User: An arginine on one strand of my target, a DNA-binding MarR family transcriptional regulator, meets both CDR1 and CDR3 of a nanobody. What surrounds it?

Target: MKAASRQVQFDELIHAPIRLRICASLAPLQWAEFAQLRDALEVADSVLSKHLKQLSEAGYVEVERFSKGGRSHVRVALTRNGRKAYIGHVAALRAMTDETT

Starting nanobody: QVQLQESGGGLVQPGSSLRLSCAASGFTFLFYEMHWVRQAPGKGPEWVSSISGRSGYINYATSVKGRFSISRDNPSKTLYLQMNSLRPEDSAVYYCAALDAFTTDDYPGQYDYRGQGTQVTVSS

Co-folded model of the target and the binder:
Amino acid sequence: MKAASRQVQFDELIHAPIRLRICASLAPLQWAEFAQLRDALEVADSVLSKHLKQLSEAGYVEVERFSKGGRSHVRVALTRNGRKAYIGHVAALRAMTDETT
Amino acid sequence: QVQLQESGGGLVQPGSSLRLSCAASGFTFLFYEMHWVRQAPGKGPEWVSSISGRSGYINYATSVKGRFSISRDNPSKTLYLQMNSLRPEDSAVYYCAALDAFTTDDYPGQYDYRGQGTQVTVSS
Repeated sequence: MKAASRQVQFDELIHAPIRLRICASLAPLQWAEFAQLRDALEVADSVLSKHLKQLSEAGYVEVERFSKGGRSHVRVALTRNGRKAYIGHVAALRAMTDETT
Repeated sequence: QVQLQESGGGLVQPGSSLRLSCAASGFTFLFYEMHWVRQAPGKGPEWVSSISGRSGYINYATSVKGRFSISRDNPSKTLYLQMNSLRPEDSAVYYCAALDAFTTDDYPGQYDYRGQGTQVTVSS
């Protein structure tokens, strides 16, 4: 089977505490609403927006407005590249901590 | 200074194709969901299509689905609308519009920026 490239690689952008939590929250999902993610992370709207913009510039997330109950909402998803980078980052962390235990 | 400049409109016959362009400047294009909105004489604005910042989410009004194709080129900060199988009811001024994709604003139908529009006329 030809596998998509997955590298064990520490990712400095993902490693920031809030961005790591964003990726971890999104990894099991196709998408999450902005408000749900904000509430789960217990951060202000502006803080979440700032970190999502940084992840978006790296190509790791995408956001979309959608209608629900007659109101406009925002949903957030990891891209294919963001998911690969997150998985590689977690693998790098595991390798580092396994060496020291 | 924000600018949105549409081009590519014209007078065409039914069944023809046109490609609209919208050149953007003055804001971080990647962070904006981009929209096409059209307005025929004597009518209110009608939403046509939208595309997310990284093109992962694309939506169309039912009246144009299957005939129109939205795309964007982030390096050149340009939004496109390919319009195929044009009909007389597609005649309108077409505007591109931008909405910050990272806000939680609840006010539907509001855009942060809108262009001056380009006229499309489909007539035999």

Reply: That is target R65, numbering each chain sequentially rather than by an antibody scheme. On the same strand, E62 and E64 face the binder's CDR2, while a nearby target helix offers L52, K53 and E57. Every structure and binding outcome here is computed, with no measurement behind it. Each variant is compared with the template, the best design so far.

User: Binder Y57 in CDR2 rests on target E62, V63 and E64, and L99 in CDR3 on R65. How would a variant with Y57→I and L99→I fare?

Reply: Likely on par with the template, which stays. I57 touches only E64, I99 grazes R65, and binder T103 loses a hydrogen bond to R65. This nonpolar pair seems tolerated despite the reduced contact.

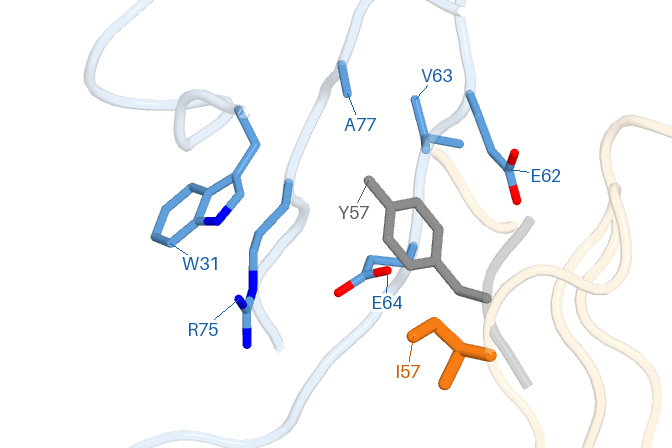
Y57→I is shown near target E62, V63 and E64, with the old side chain gray, the new one orange and the target blue. Only one of the repeated predictions is pictured each time, with dashes for its possible hydrogen bonds; the text follows the consensus of the predictions, so the two can differ.

User: Binder E33 in CDR1 lies against target R65 and hydrogen-bonds to its backbone, while the backbone of S55 in CDR2 bonds to E62. True or false: E33→D with S55→N would favor binding.

Reply: False; the pair is predicted to disfavor it, and no reliable pose emerges. The shorter aspartate might not reach R65, but neither replacement can be blamed alone.

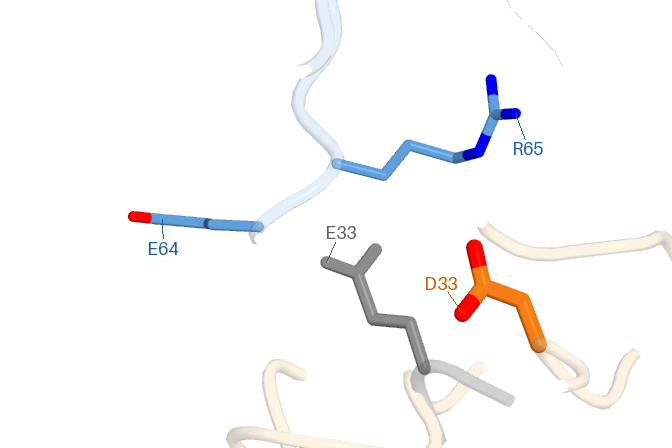
E33→D is shown beside target E64 and R65.

User: Quick check on Y57→N, replacing the binder's ring over target E62 to E64: gain, loss, or wash?

Reply: A predicted loss, with no dependable placement. Small, polar asparagine probably cannot cover the strand as tyrosine does.

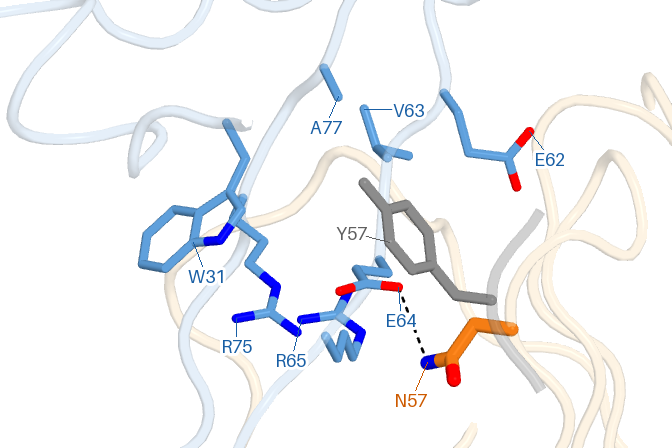
Y57→N is shown with target E62, V63, E64 and R75.

User: Is binding impaired by E33→W, where the binder meets the backbone of target R65?

Reply: Yes, it is predicted to be impaired. The new contacts are uncertain, but a bulky indole may fit poorly so close to the target's main chain.

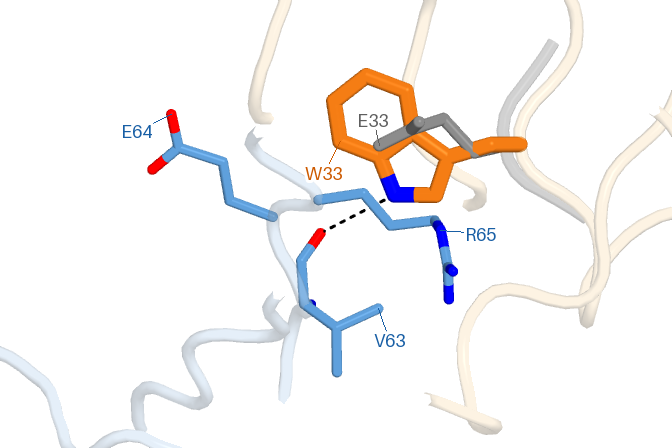
E33→W is shown near target V63, E64 and R65.

User: Binder S52 in CDR2 hydrogen-bonds to target E62. How does S52→D change affinity?

Reply: It probably lowers it, and the prediction gives no settled pose. Aspartate would put a negative charge in place of a hydroxyl donor, plausibly repelling E62.

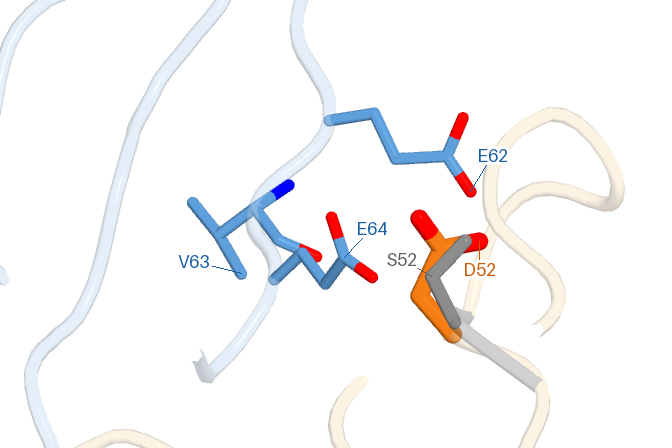
S52→D is overlaid on the template's pose beside target E62, V63 and E64.

User: Report the expected outcome of S52→R, which puts a positive charge at that same contact with target E62.

Reply: Likely impaired relative to the template, with the geometry unresolved. Since both charges fare worse, serine's small size and hydroxyl may matter more than charge pairing.

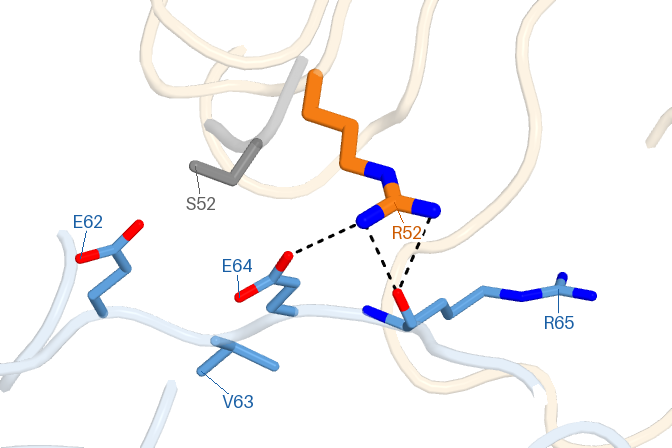
S52→R is shown with target E62 through R65.

User: Binder F102 in CDR3 nestles against target L52, K53 and V63, and its backbone bonds to S49. Were the binder to carry F102→E, how would it fare?

Reply: Likely worse than the template, with no trustworthy pose predicted. Leucine and valine offer a nonpolar surface, where a carboxylate would presumably shed water for little return.

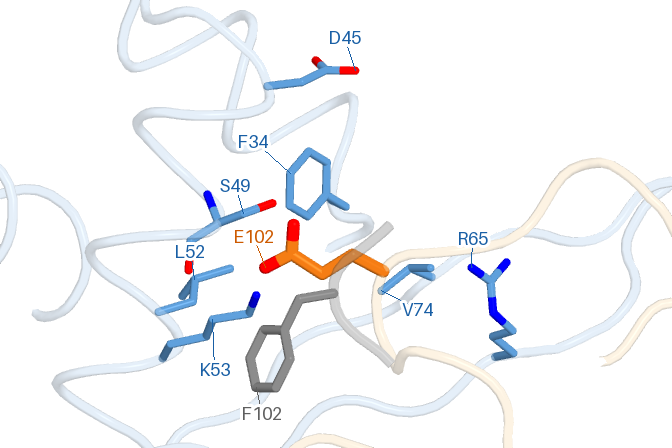
F102→E is overlaid on the template's pose near target S49, L52 and K53.

User: True or false: Y57→R, where the binder's tyrosine covers target E62, V63 and E64, would favor binding.

Reply: False; it is expected to disfavor binding, and its contacts cannot be assigned. Arginine and asparagine both lose, whereas isoleucine is tolerated in a paired variant. That suggests nonpolar packing matters here, even between acidic neighbors.

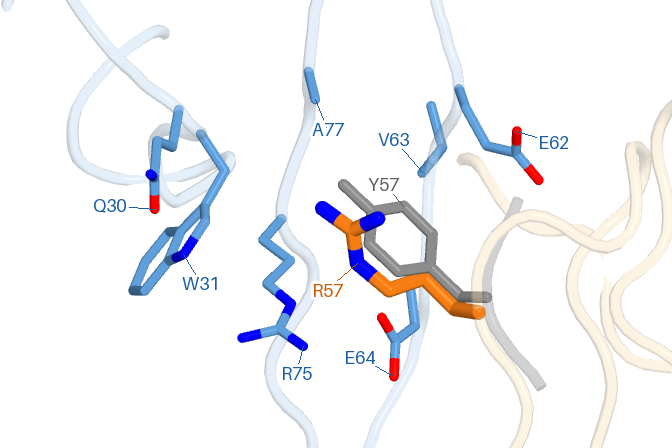
Y57→R is shown near target E62, E64, R75 and A77.

User: Binder F31 in CDR1 leans on target K53 and E57. Is F31→E a gain, loss, or wash?

Reply: A computed loss, without a clear binding arrangement. Glutamate could in principle pair with K53, but losing the ring and approaching E57 may cost more.

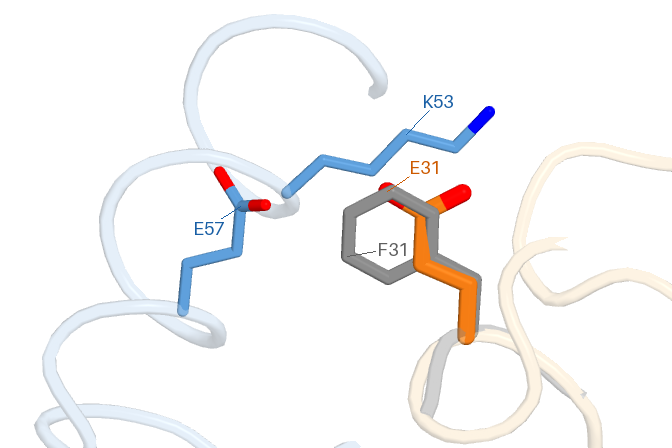
F31→E is overlaid on the template's pose beside target K53 and E57.

User: Binder T104 in CDR3 touches target F34. Is binding impaired by T104→Y?

Reply: No, it is predicted to be roughly preserved, and the template keeps threonine. Tyrosine reaches target V74 as well as F34, and binder S52 and the R54 backbone gain hydrogen bonds to E64. However, binder D100 loses its salt bridge to K53, and T103 a hydrogen bond to R65. These changes may cancel.

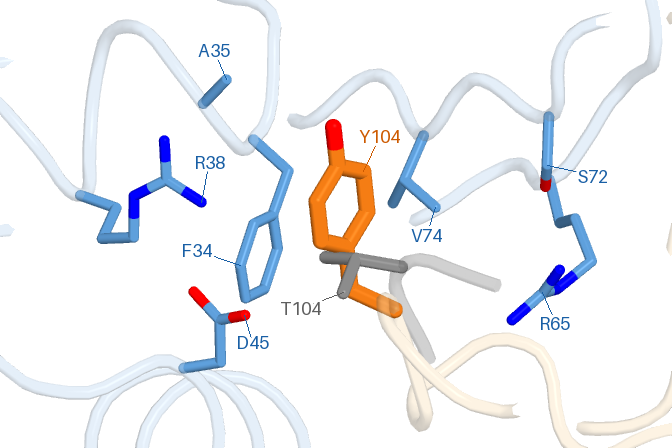
T104→Y is shown with target F34, R65 and V74.

User: Binder R54 in CDR2 touches target G59 and E62, bonds to the backbone of S56, and bonds through its own backbone to E62. How does R54→N change affinity?

Reply: It raises predicted affinity greatly, and this variant becomes the template. N54 keeps those hydrogen bonds and adds others to the target's V61 backbone and S56 side chain. A short amide seems better matched to these nearby groups than a long, flexible arginine.

Elsewhere, binder A101 now meets target V63. The gain comes despite binder E33 moving near the like-charged E64 and no longer lying against R65, and despite the loss of binder D100's salt bridge to K53 and a T103 hydrogen bond to R65.

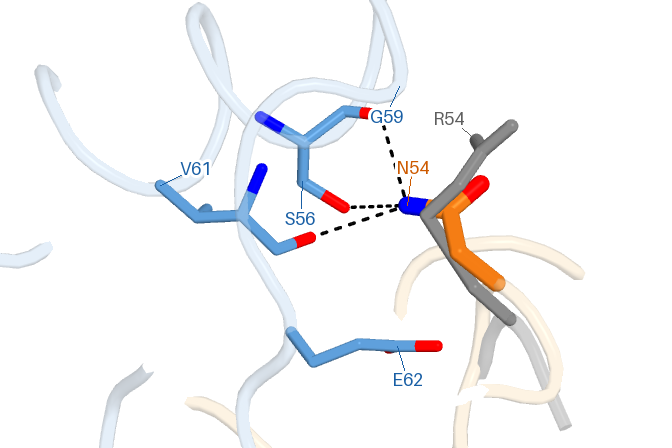
R54→N is shown among target S56, G59, V61 and E62.

User: Report the expected outcome of F102→D, which removes the binder's ring from target L52, K53 and V63.

Reply: Likely severely impaired relative to the new template. No convincing pose results. As with glutamate, the probable cause is a charge replacing a ring on a largely nonpolar patch.

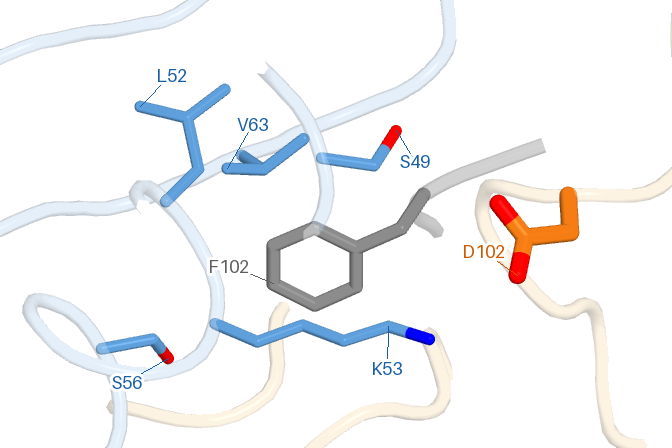
F102→D is overlaid on the template's pose near target L52, K53 and V63.

User: In the template's CDR3, the T103 backbone bonds to target R65, and D106 forms a salt bridge with it. How would a binder carrying T103→K and D106→G fare?

Reply: Better, by prediction, so both replacements enter the template. K103 retains the backbone bond, while G106 trades the salt bridge for a main-chain hydrogen bond with the backbone of target S72. Glycine's flexibility might let the loop settle closer, though neither replacement is tested alone.

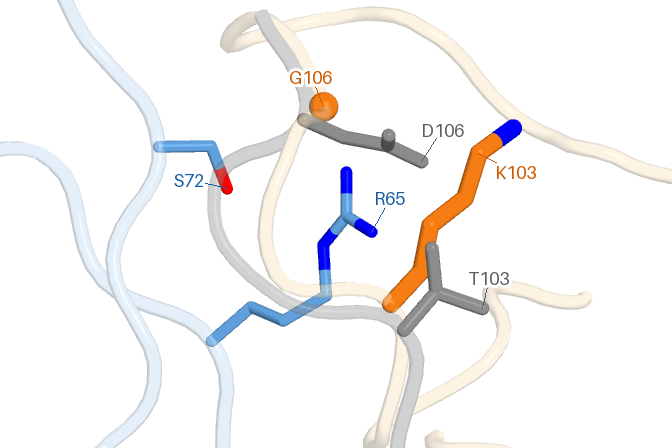
T103→K and D106→G are shown with target R65 and S72.

User: Binder E33 still bonds to the backbone of target R65 and sits near E64. True or false: E33→N would favor binding.

Reply: True, in the prediction, and N33 joins the template. It bonds to the backbones of target V63 and R65 and rests against E64. A compact, neutral amide plausibly relieves repulsion while both donating and accepting hydrogen bonds, a combination that aspartate and tryptophan lack.

Binder L30 also reaches target S56, T104 reaches V74, and D112 forms a salt bridge with R65. Binder N54 loses its bond to the S56 side chain, and K103 its backbone bond to R65.

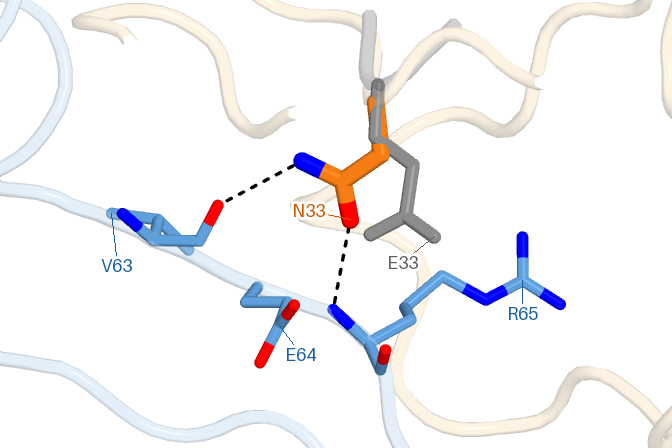
E33→N is shown beside target V63, E64 and R65.

User: Quick check on S55→K, where the binder's CDR2 backbone bonds to target E62: gain, loss, or wash?

Reply: A large predicted loss. K55 finds no lasting partner, and binder N59 loses its hydrogen bond to target E64, although K103 regains its backbone bond to R65. Serine may support a turn shape that presents the backbone to E62.

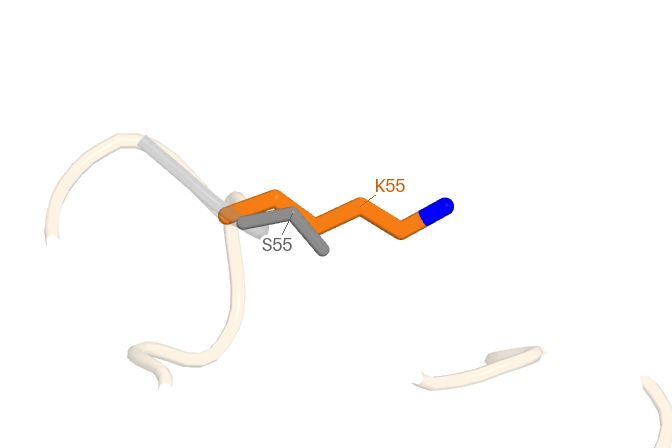
S55→K is shown with the template laid onto the new pose and no target residue close enough to draw.

User: Binder G56 in CDR2 also bonds through its backbone to target E62, and L99 lies against R65. Is binding impaired by G56→R with L99→N?

Reply: Yes, heavily so in the prediction, which leaves the placement uncertain. Arginine might distort a turn that needs glycine, or asparagine might weaken the packing on R65. The paired variant cannot separate these explanations.

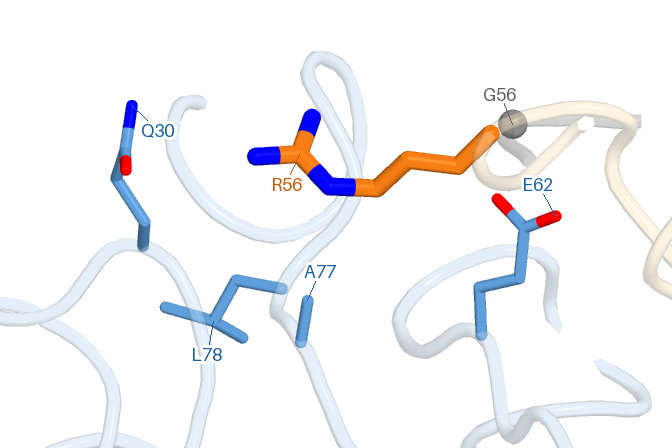
G56→R is shown near target Q30, E62, A77 and L78.

User: The backbone of binder D100 in CDR3 bonds to target R65. How does D100→N change affinity?

Reply: It lowers predicted affinity sharply. The binder shifts, and N100 holds no consistent contact. Binder T104 leaves target V74, P108 leaves S67, and D112 loses its salt bridge to R65. Aspartate may help organize CDR3, but its backbone contact alone does not explain so large an effect.

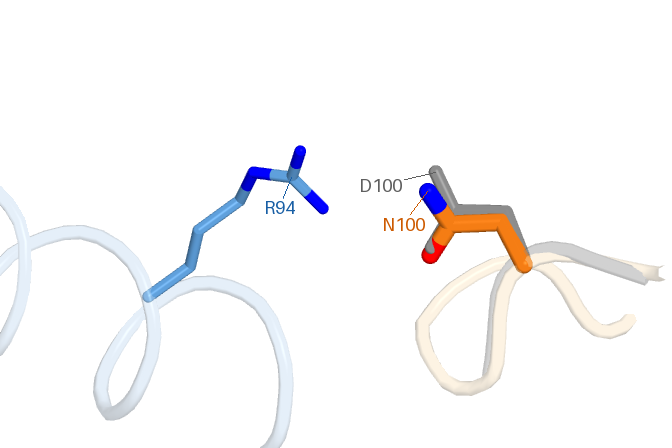
D100→N is shown near target R94, with the template laid onto the new pose.

User: Which design ranks best overall?

Reply: The template carrying E33→N, R54→N, T103→K and D106→G. It is predicted to bind far better than the start, with a confidently modelled interface.

Final nanobody: QVQLQESGGGLVQPGSSLRLSCAASGFTFLFYNMHWVRQAPGKGPEWVSSISGNSGYINYATSVKGRFSISRDNPSKTLYLQMNSLRPEDSAVYYCAALDAFKTDGYPGQYDYRGQGTQVTVSS

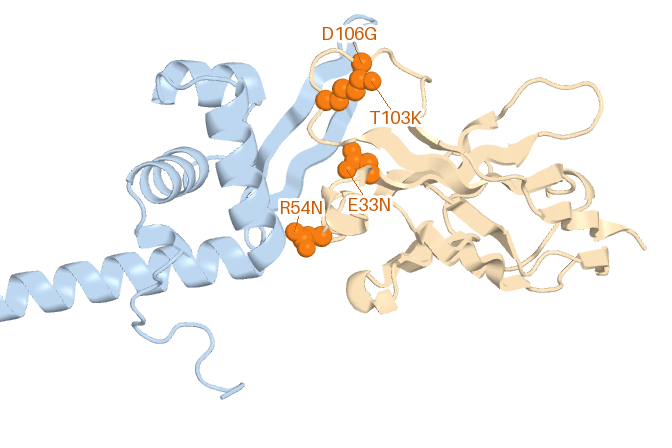
The final complex is shown with the target pale blue, the binder pale orange and the side chains that differ from the start as orange spheres.

User: What does this target want from a binder?

Reply: The predictions favor short, neutral amides at binder positions 33 and 54, bonding to the target's backbone at S56, V61, V63 and R65. Around target E62, they favor the binder's small S52, S55 and G56, with a packing side chain such as tyrosine at 57 and N59 bonding to E64. Binder F31 and F102 supply rings against the helix.

In CDR3, they favor keeping D100 and taking K103 and G106 together. Binder L99, K103 and D112 surround target R65, while position 104 accepts threonine or tyrosine against F34.

They disfavor acids at binder positions 31 and 102, either charge at 52, tryptophan at 33, lysine at 55, asparagine or arginine at 57, and asparagine at 100. The pairs D33 with N55 and R56 with N99 also fare poorly. Although the target strand carries two glutamates, the predictions favor close packing and hydrogen bonds there over added positive charge.